# Substitutions in an antibody Fv against a helix-turn-helix regulator

The target is a helix-turn-helix transcriptional regulator from Eubacteriales.

Target sequence: MFPHIRSLREDRDLTQQQLADYLHISQATYSRYENGEMNIPNLTLKRLALFYNVSIDYLLEEEEDKT

Starting Fv, numbered sequentially along each chain: VH: EVKLEESGGGLVQPGGSMKLSCATSGFTLSDYWIDWVRQSPEKGLEWVAEILDESLKYATYYAESVKGRFTISRDDSKRRVYLQMNTLRAEDTGIYYCTGQEPNEPYFLYWGQGTLVTVSA VL: DVVMTQTPLSLPVSLGNQASISCRSSQSLEFEGVDTYLHWYLQKPGQSPKLLIYKVSNRFSGVPDRFSGSGSGTDFTLKISRVEAEDLGVYFCSQGTLFPETFGSGTKLEIK

All structures and substitution effects described here are computed predictions, not measurements.

1. How does light E32S with light L98V rate for predicted binding: helpful, harmful or neutral? Result: Very harmful compared with the reference, the best design so far, which here is the starting Fv. Light E32 rests against target I25 and hydrogen-bonds to S26 and T29, while light L98 only grazes target N39 to N42. The mutant cannot be placed reliably on the target. Losing the glutamate's hydrogen bonds is a plausible cause, but the two substitutions cannot be judged separately.

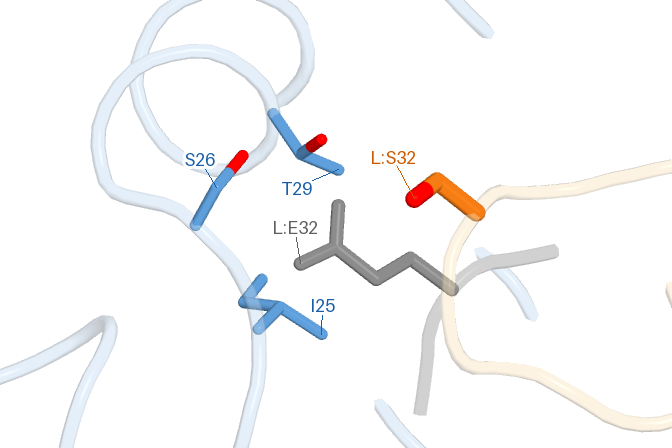
Light E32S near target I25, S26 and T29, with the old side chain gray, the new one orange and target residues blue. Each close-up shows one of several predicted models, with close polar atoms joined by dashes; the text goes by what most predictions agree on, which may be fewer bonds.

2. Would light F31E be a step backward for this binder? Result: Yes, predicted binding worsens, and the reference is unchanged. Light F31 lies against target M38 and P41, whereas glutamate keeps only P41. These nonpolar neighbors probably suit an aromatic ring better than a charged group that favors water.

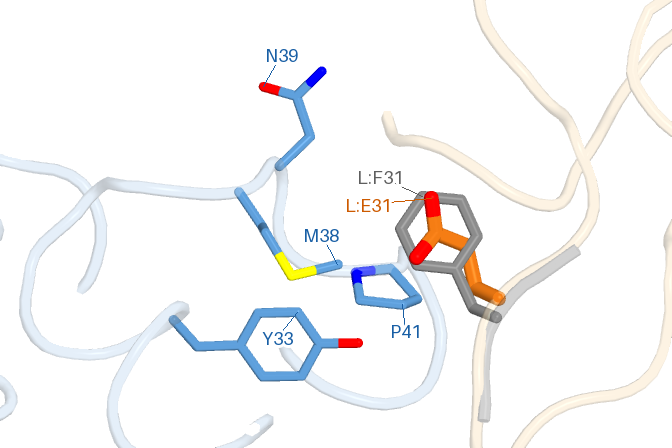
Light F31E with target Y33, M38, N39 and P41.

3. Is predicted binding preserved in the mutant carrying light L98Y and light F99L? Result: Preserved and improved, so this mutant becomes the reference. Light Y98 settles against target N39, I40 and P41, a loop that leucine hardly reaches. Light L99 keeps the phenylalanine's contact with target N42 and adds I56. A broad ring on the loop and an aliphatic chain beside isoleucine both look favorable, though either could account for the gain.

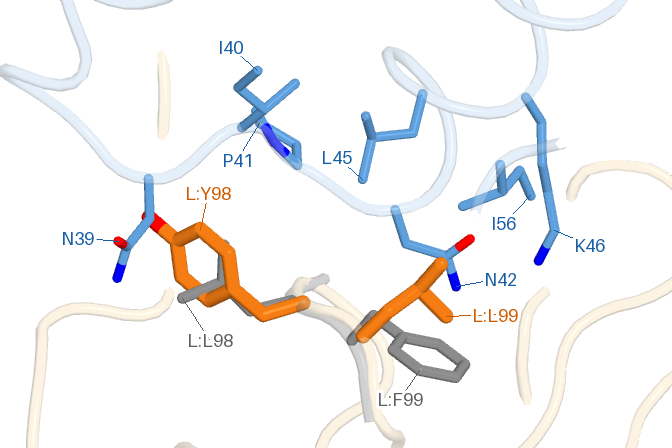
Light L98Y and F99L with target N39 to N42, L45, K46 and I56.

4. Would light E32T with light G96L hurt how this binder sticks to the target? Result: Yes, the pair is predicted to hurt badly and is dropped. In the reference, light E32 touches target I25 and hydrogen-bonds to T29 and the S26 backbone, while the light G96 backbone bonds to target N42. No dependable pose emerges for the mutant. Threonine may be too short, or leucine may crowd a place suited to glycine.

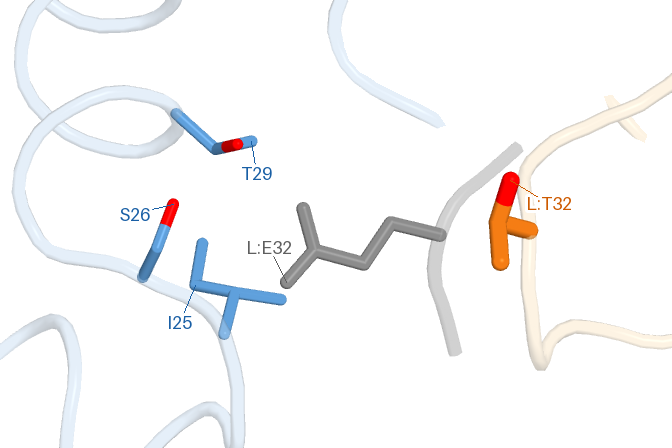
Light E32T, laid onto the earlier design's pose, with target I25, S26 and T29.

5. Assume light L99G is introduced. Is binding predicted to drop? Result: Yes, steeply, so leucine stays. Light L99 sits against target N42 and I56, but glycine only skims N42. The backbone hydrogen bond from light G96 to target N42 also disappears, and a new contact between light F31 and target T29 does not compensate. Removing the side chain probably leaves a gap and loosens the third light-chain binding loop, CDR-L3.

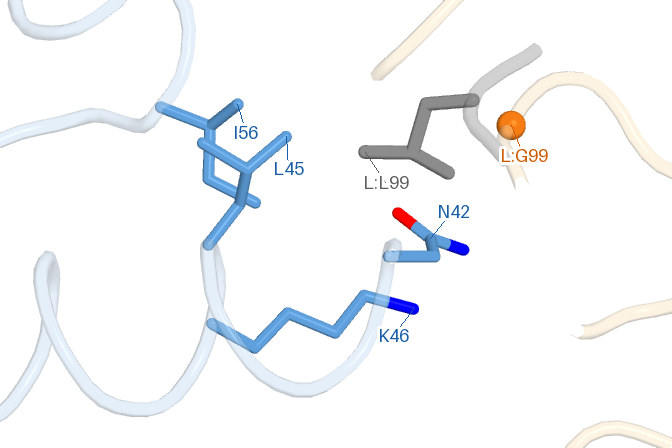
Light L99G with target N42, L45, K46 and I56.

6. Is the mutant with heavy L52I and light Y98S expected to bind less or more avidly than the reference? Result: Far less avidly, and neither substitution is kept. Heavy L52 leans on target K46, which isoleucine scarcely reaches. Serine at light 98 gives up target N39, I40 and P41 for a faint touch on N42. The binder also shifts, and heavy K57 loses its contact with target L50. Thinner packing at two sites may explain the loss, but each one's share is unknown.

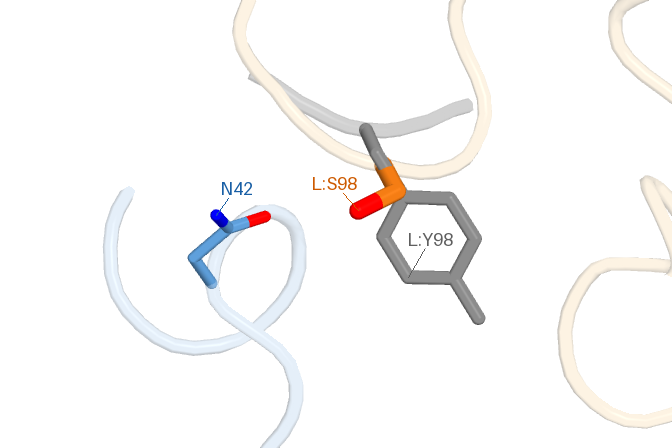
Light Y98S beside target N42, with the old binder laid onto the new pose.

7. Rate heavy K57H for predicted binding: does it help, hurt or make no difference? Result: It makes little difference, and the reference stands. Heavy K57, in CDR-H2, rests on target L50. Histidine only brushes L50 and N53, while light F31 picks up target T29. The lysine's packing seems to contribute little.

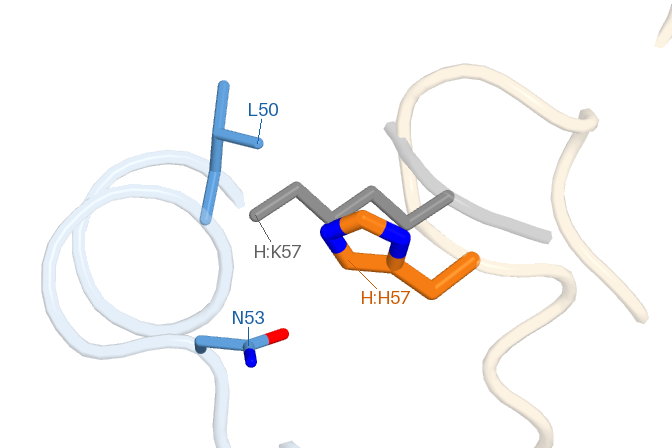
Heavy K57H with target L50 and N53.

8. Would light Y37A set this binder back? Result: Yes, modelled binding worsens, so tyrosine is retained. Light Y37, in CDR-L1, covers target L43, and alanine makes no consistent contact. This helical leucine probably needs a partner large enough to shield it from water.

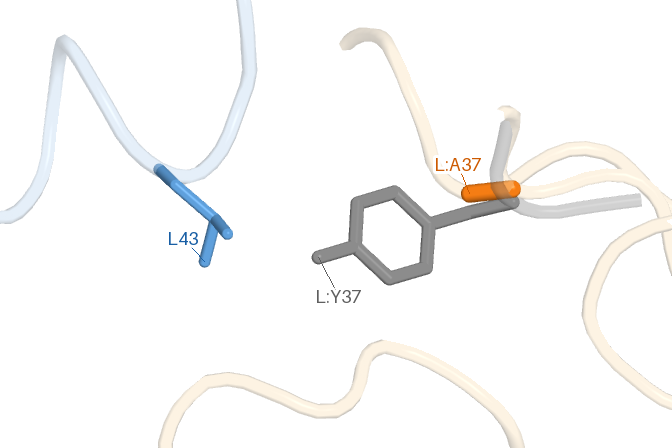
Light Y37A with target L43.

9. Does predicted binding hold up with heavy P106V and light L99R? Result: No, it is greatly reduced, and both are discarded. Heavy 106, in CDR-H3, still meets target L43, and light 99 still meets target N42 and I56. Elsewhere, heavy K57 leaves target L50 and light G96 loses its backbone hydrogen bond to target N42. A charge beside target I56 or the loss of proline's rigidity could be responsible, but neither is tested alone.

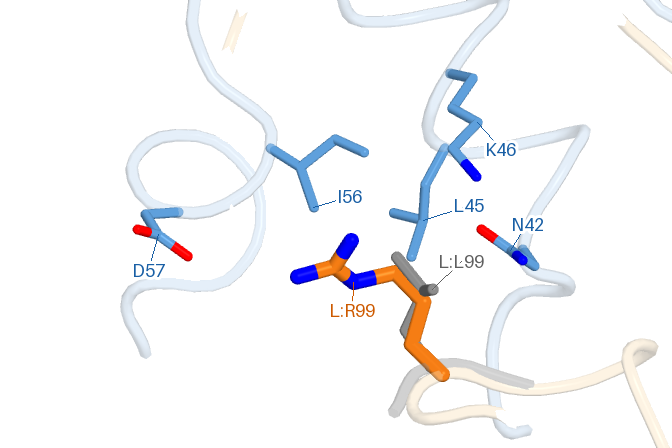
Light L99R with target N42, L45, K46, I56 and D57.

10. Would light Y98F weaken the binder's hold on the target? Result: No real effect is predicted, and the reference keeps tyrosine. Both rings lie against target N39, I40 and P41, which suggests that the hydroxyl group adds little.

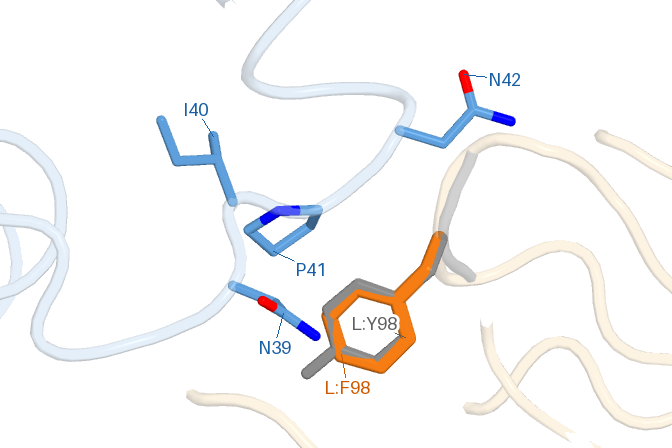
Light Y98F with target N39, I40, P41 and N42.

11. Suppose heavy L56Y is introduced. Is binding predicted to fall? Result: No, it is predicted to rise, and this mutant becomes the reference. Leucine at this CDR-H2 position reaches only target L50, while tyrosine spans K46 and L50, one helical turn apart. Light F31 also gains target T29. The ring probably helps by covering both the target's leucine and the hydrocarbon stem of its lysine.

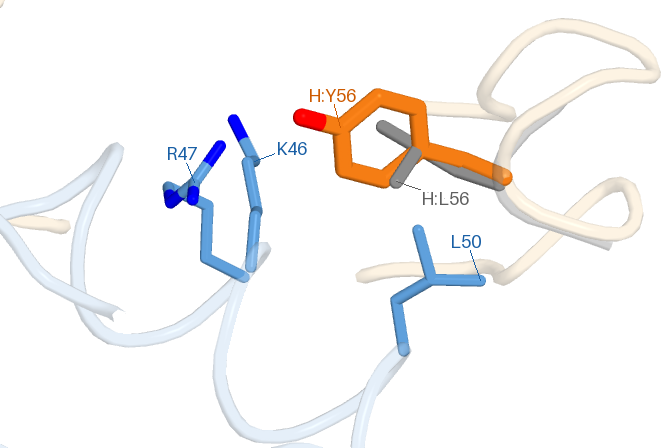
Heavy L56Y with target K46, R47 and L50.

12. With heavy Y56 in place, is the light Y98F mutant predicted to bind less or more avidly than the reference? Result: About equally avidly, so it is not adopted. Phenylalanine again preserves the contacts with target N39, I40 and P41. Light F31 loses target T29 at no evident cost, suggesting that this contact is minor.

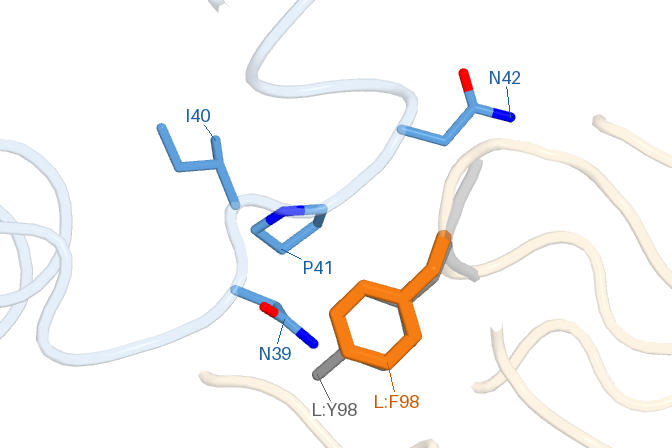
Light Y98F beside target N39 to N42.

13. Is light L99Y predicted to be helpful, harmful or neutral? Result: Harmful, and leucine remains. In the current reference, light L99 contacts target N42. Tyrosine touches both N42 and I56, while light F31 loses target T29. The contacts do not readily explain the decline, though a rigid ring may fit here less comfortably than leucine.

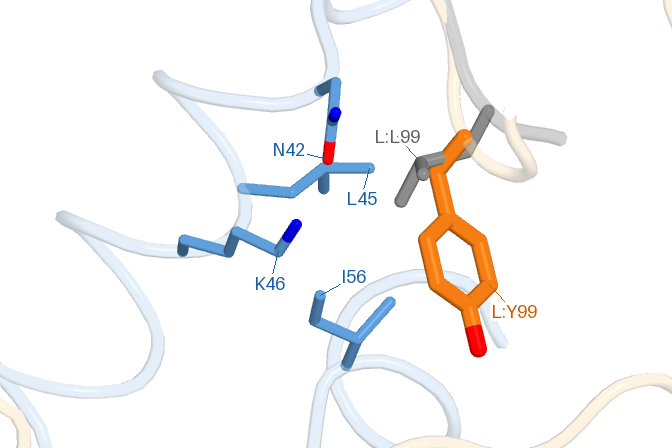
Light L99Y with target N42, L45, K46 and I56.

14. Would heavy K57Q be a step backward? Result: No, the prediction is closer to standing still, and the reference is unchanged. Glutamine rests on target L50 just as lysine does. Together with the histidine mutant, this suggests that heavy 57 does not need a positive charge.

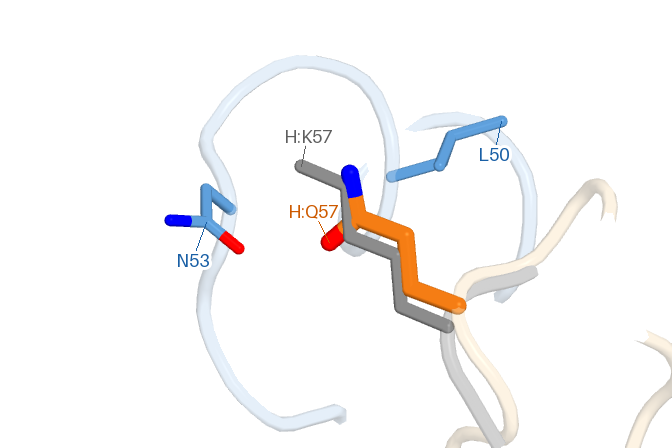
Heavy K57Q with target L50 and N53.

15. Is computed binding preserved in the heavy Y56I mutant? Result: No, it is reduced, so tyrosine stays. Isoleucine keeps target L50 but gives up K46. Heavy K57 also loses target L50 and light F31 loses target T29, although heavy Y61 gains target L60. Both leucine and isoleucine fall short at heavy 56, supporting the idea that the ring's reach to target K46 matters.

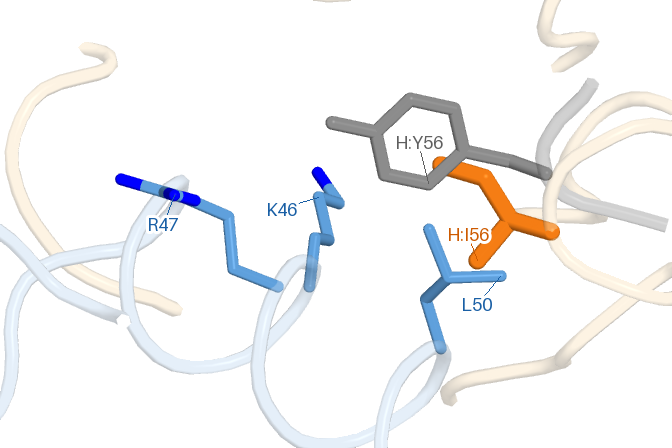
Heavy Y56I with target K46, R47 and L50.

16. Would light L99F hurt how this binder sticks to the target? Result: Yes, it is predicted to hurt and is not kept. Both side chains touch target N42, so the contacts offer no explanation. As with tyrosine, ring shape may be the problem. Because this restores the starting residue, it suggests that light F99L contributes to the gain in mutant 3.

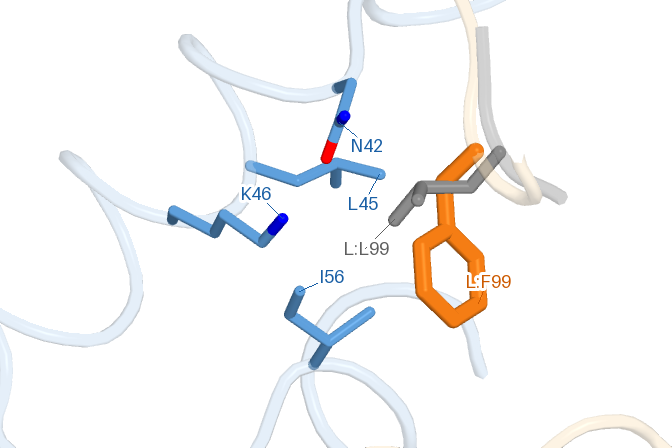
Light L99F with target N42, L45, K46 and I56.

17. Assume light Y98A is introduced. Is binding predicted to drop? Result: No, it is predicted to stay about level, and the reference stands. Alanine gives up target N39, I40 and P41 and only grazes N42. Light F31 loses target T29 and Y33, and light E32 loses its bond to the target S26 backbone. Meanwhile, heavy T60 forms a backbone-to-backbone hydrogen bond with target I56, and heavy Y61 gains target D57 and L60. These gains may offset the losses, so a ring at light 98 appears dispensable.

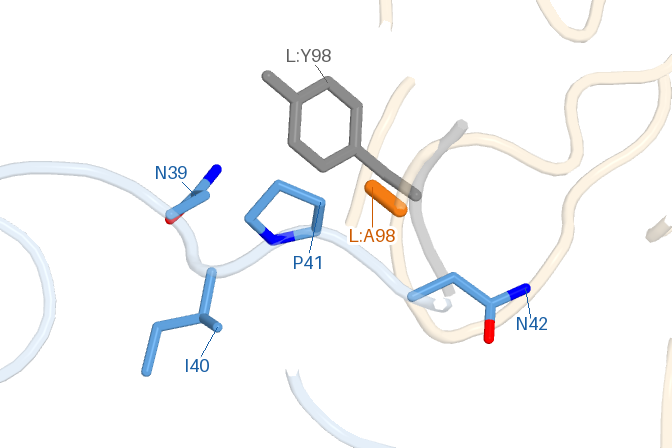
Light Y98A with target N39, I40, P41 and N42.

18. Is the heavy E50D mutant expected to bind less or more avidly than the reference? Result: More avidly, and it becomes the reference. Both acids form a salt bridge from CDR-H2 to target K46. With aspartate, heavy Y61 gains target D57, although heavy E64 also comes close to that like-charged residue. The shorter side chain may keep the bridge while letting the heavy framework settle nearer the target, but the contacts do not establish this.

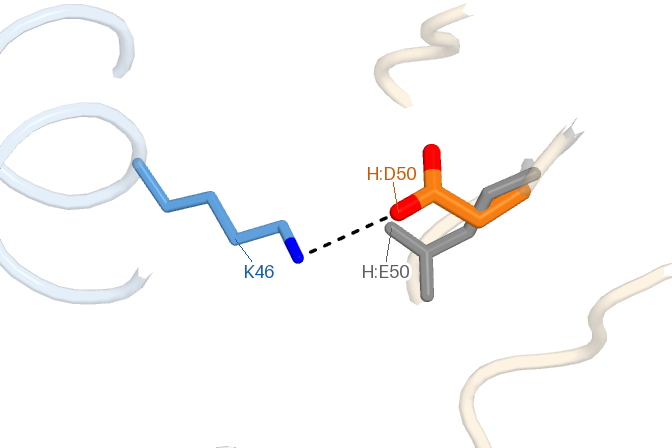
Heavy E50D with target K46.

The best design overall is mutant 18, which carries heavy E50D, heavy L56Y, light L98Y and light F99L. It is predicted to bind far better than the starting Fv, and its interface is modelled with confidence.

Final Fv: VH: EVKLEESGGGLVQPGGSMKLSCATSGFTLSDYWIDWVRQSPEKGLEWVADILDESYKYATYYAESVKGRFTISRDDSKRRVYLQMNTLRAEDTGIYYCTGQEPNEPYFLYWGQGTLVTVSA VL: DVVMTQTPLSLPVSLGNQASISCRSSQSLEFEGVDTYLHWYLQKPGQSPKLLIYKVSNRFSGVPDRFSGSGSGTDFTLKISRVEAEDLGVYFCSQGTYLPETFGSGTKLEIK

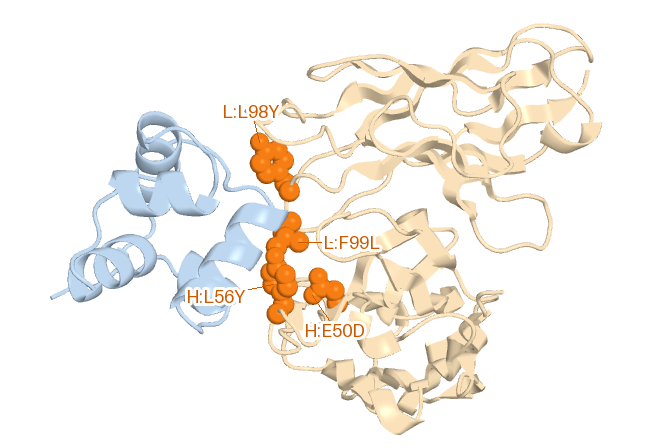
The whole final complex, with the target pale blue, the binder pale orange and side chains that differ from the start as orange spheres.

The predictions favor a binder that covers the target's helical face at L43, K46 and L50. Target K46 pairs with an acid at heavy 50, preferably aspartate, and is flanked by heavy W33, L52 and Y56. At heavy 56, tyrosine does better than leucine or isoleucine. Target L43 is covered by heavy W33, heavy P106 and light Y37, the last of which does worse as alanine.

Around target P41 and N42, the predictions favor phenylalanine over glutamate at light 31, and leucine over glycine, phenylalanine or tyrosine at light 99. Light G96 and T97 hold target N42 through backbone hydrogen bonds, and both mutants seen to lose the G96 bond fare much worse. There is more freedom at light 98, which accepts phenylalanine or alanine, and at heavy 57, which accepts histidine or glutamine.

Light E32S, E32T, G96L, L98V, Y98S and L99R and heavy L52I and P106V call for caution, although each appears only in an unfavorable pair, and light E32 is not among the final contacts. The clearest things to avoid, by these predictions, are stripping side chains from light 37 or 99, putting a ring at light 99, placing an acid at light 31 and giving up the ring at heavy 56.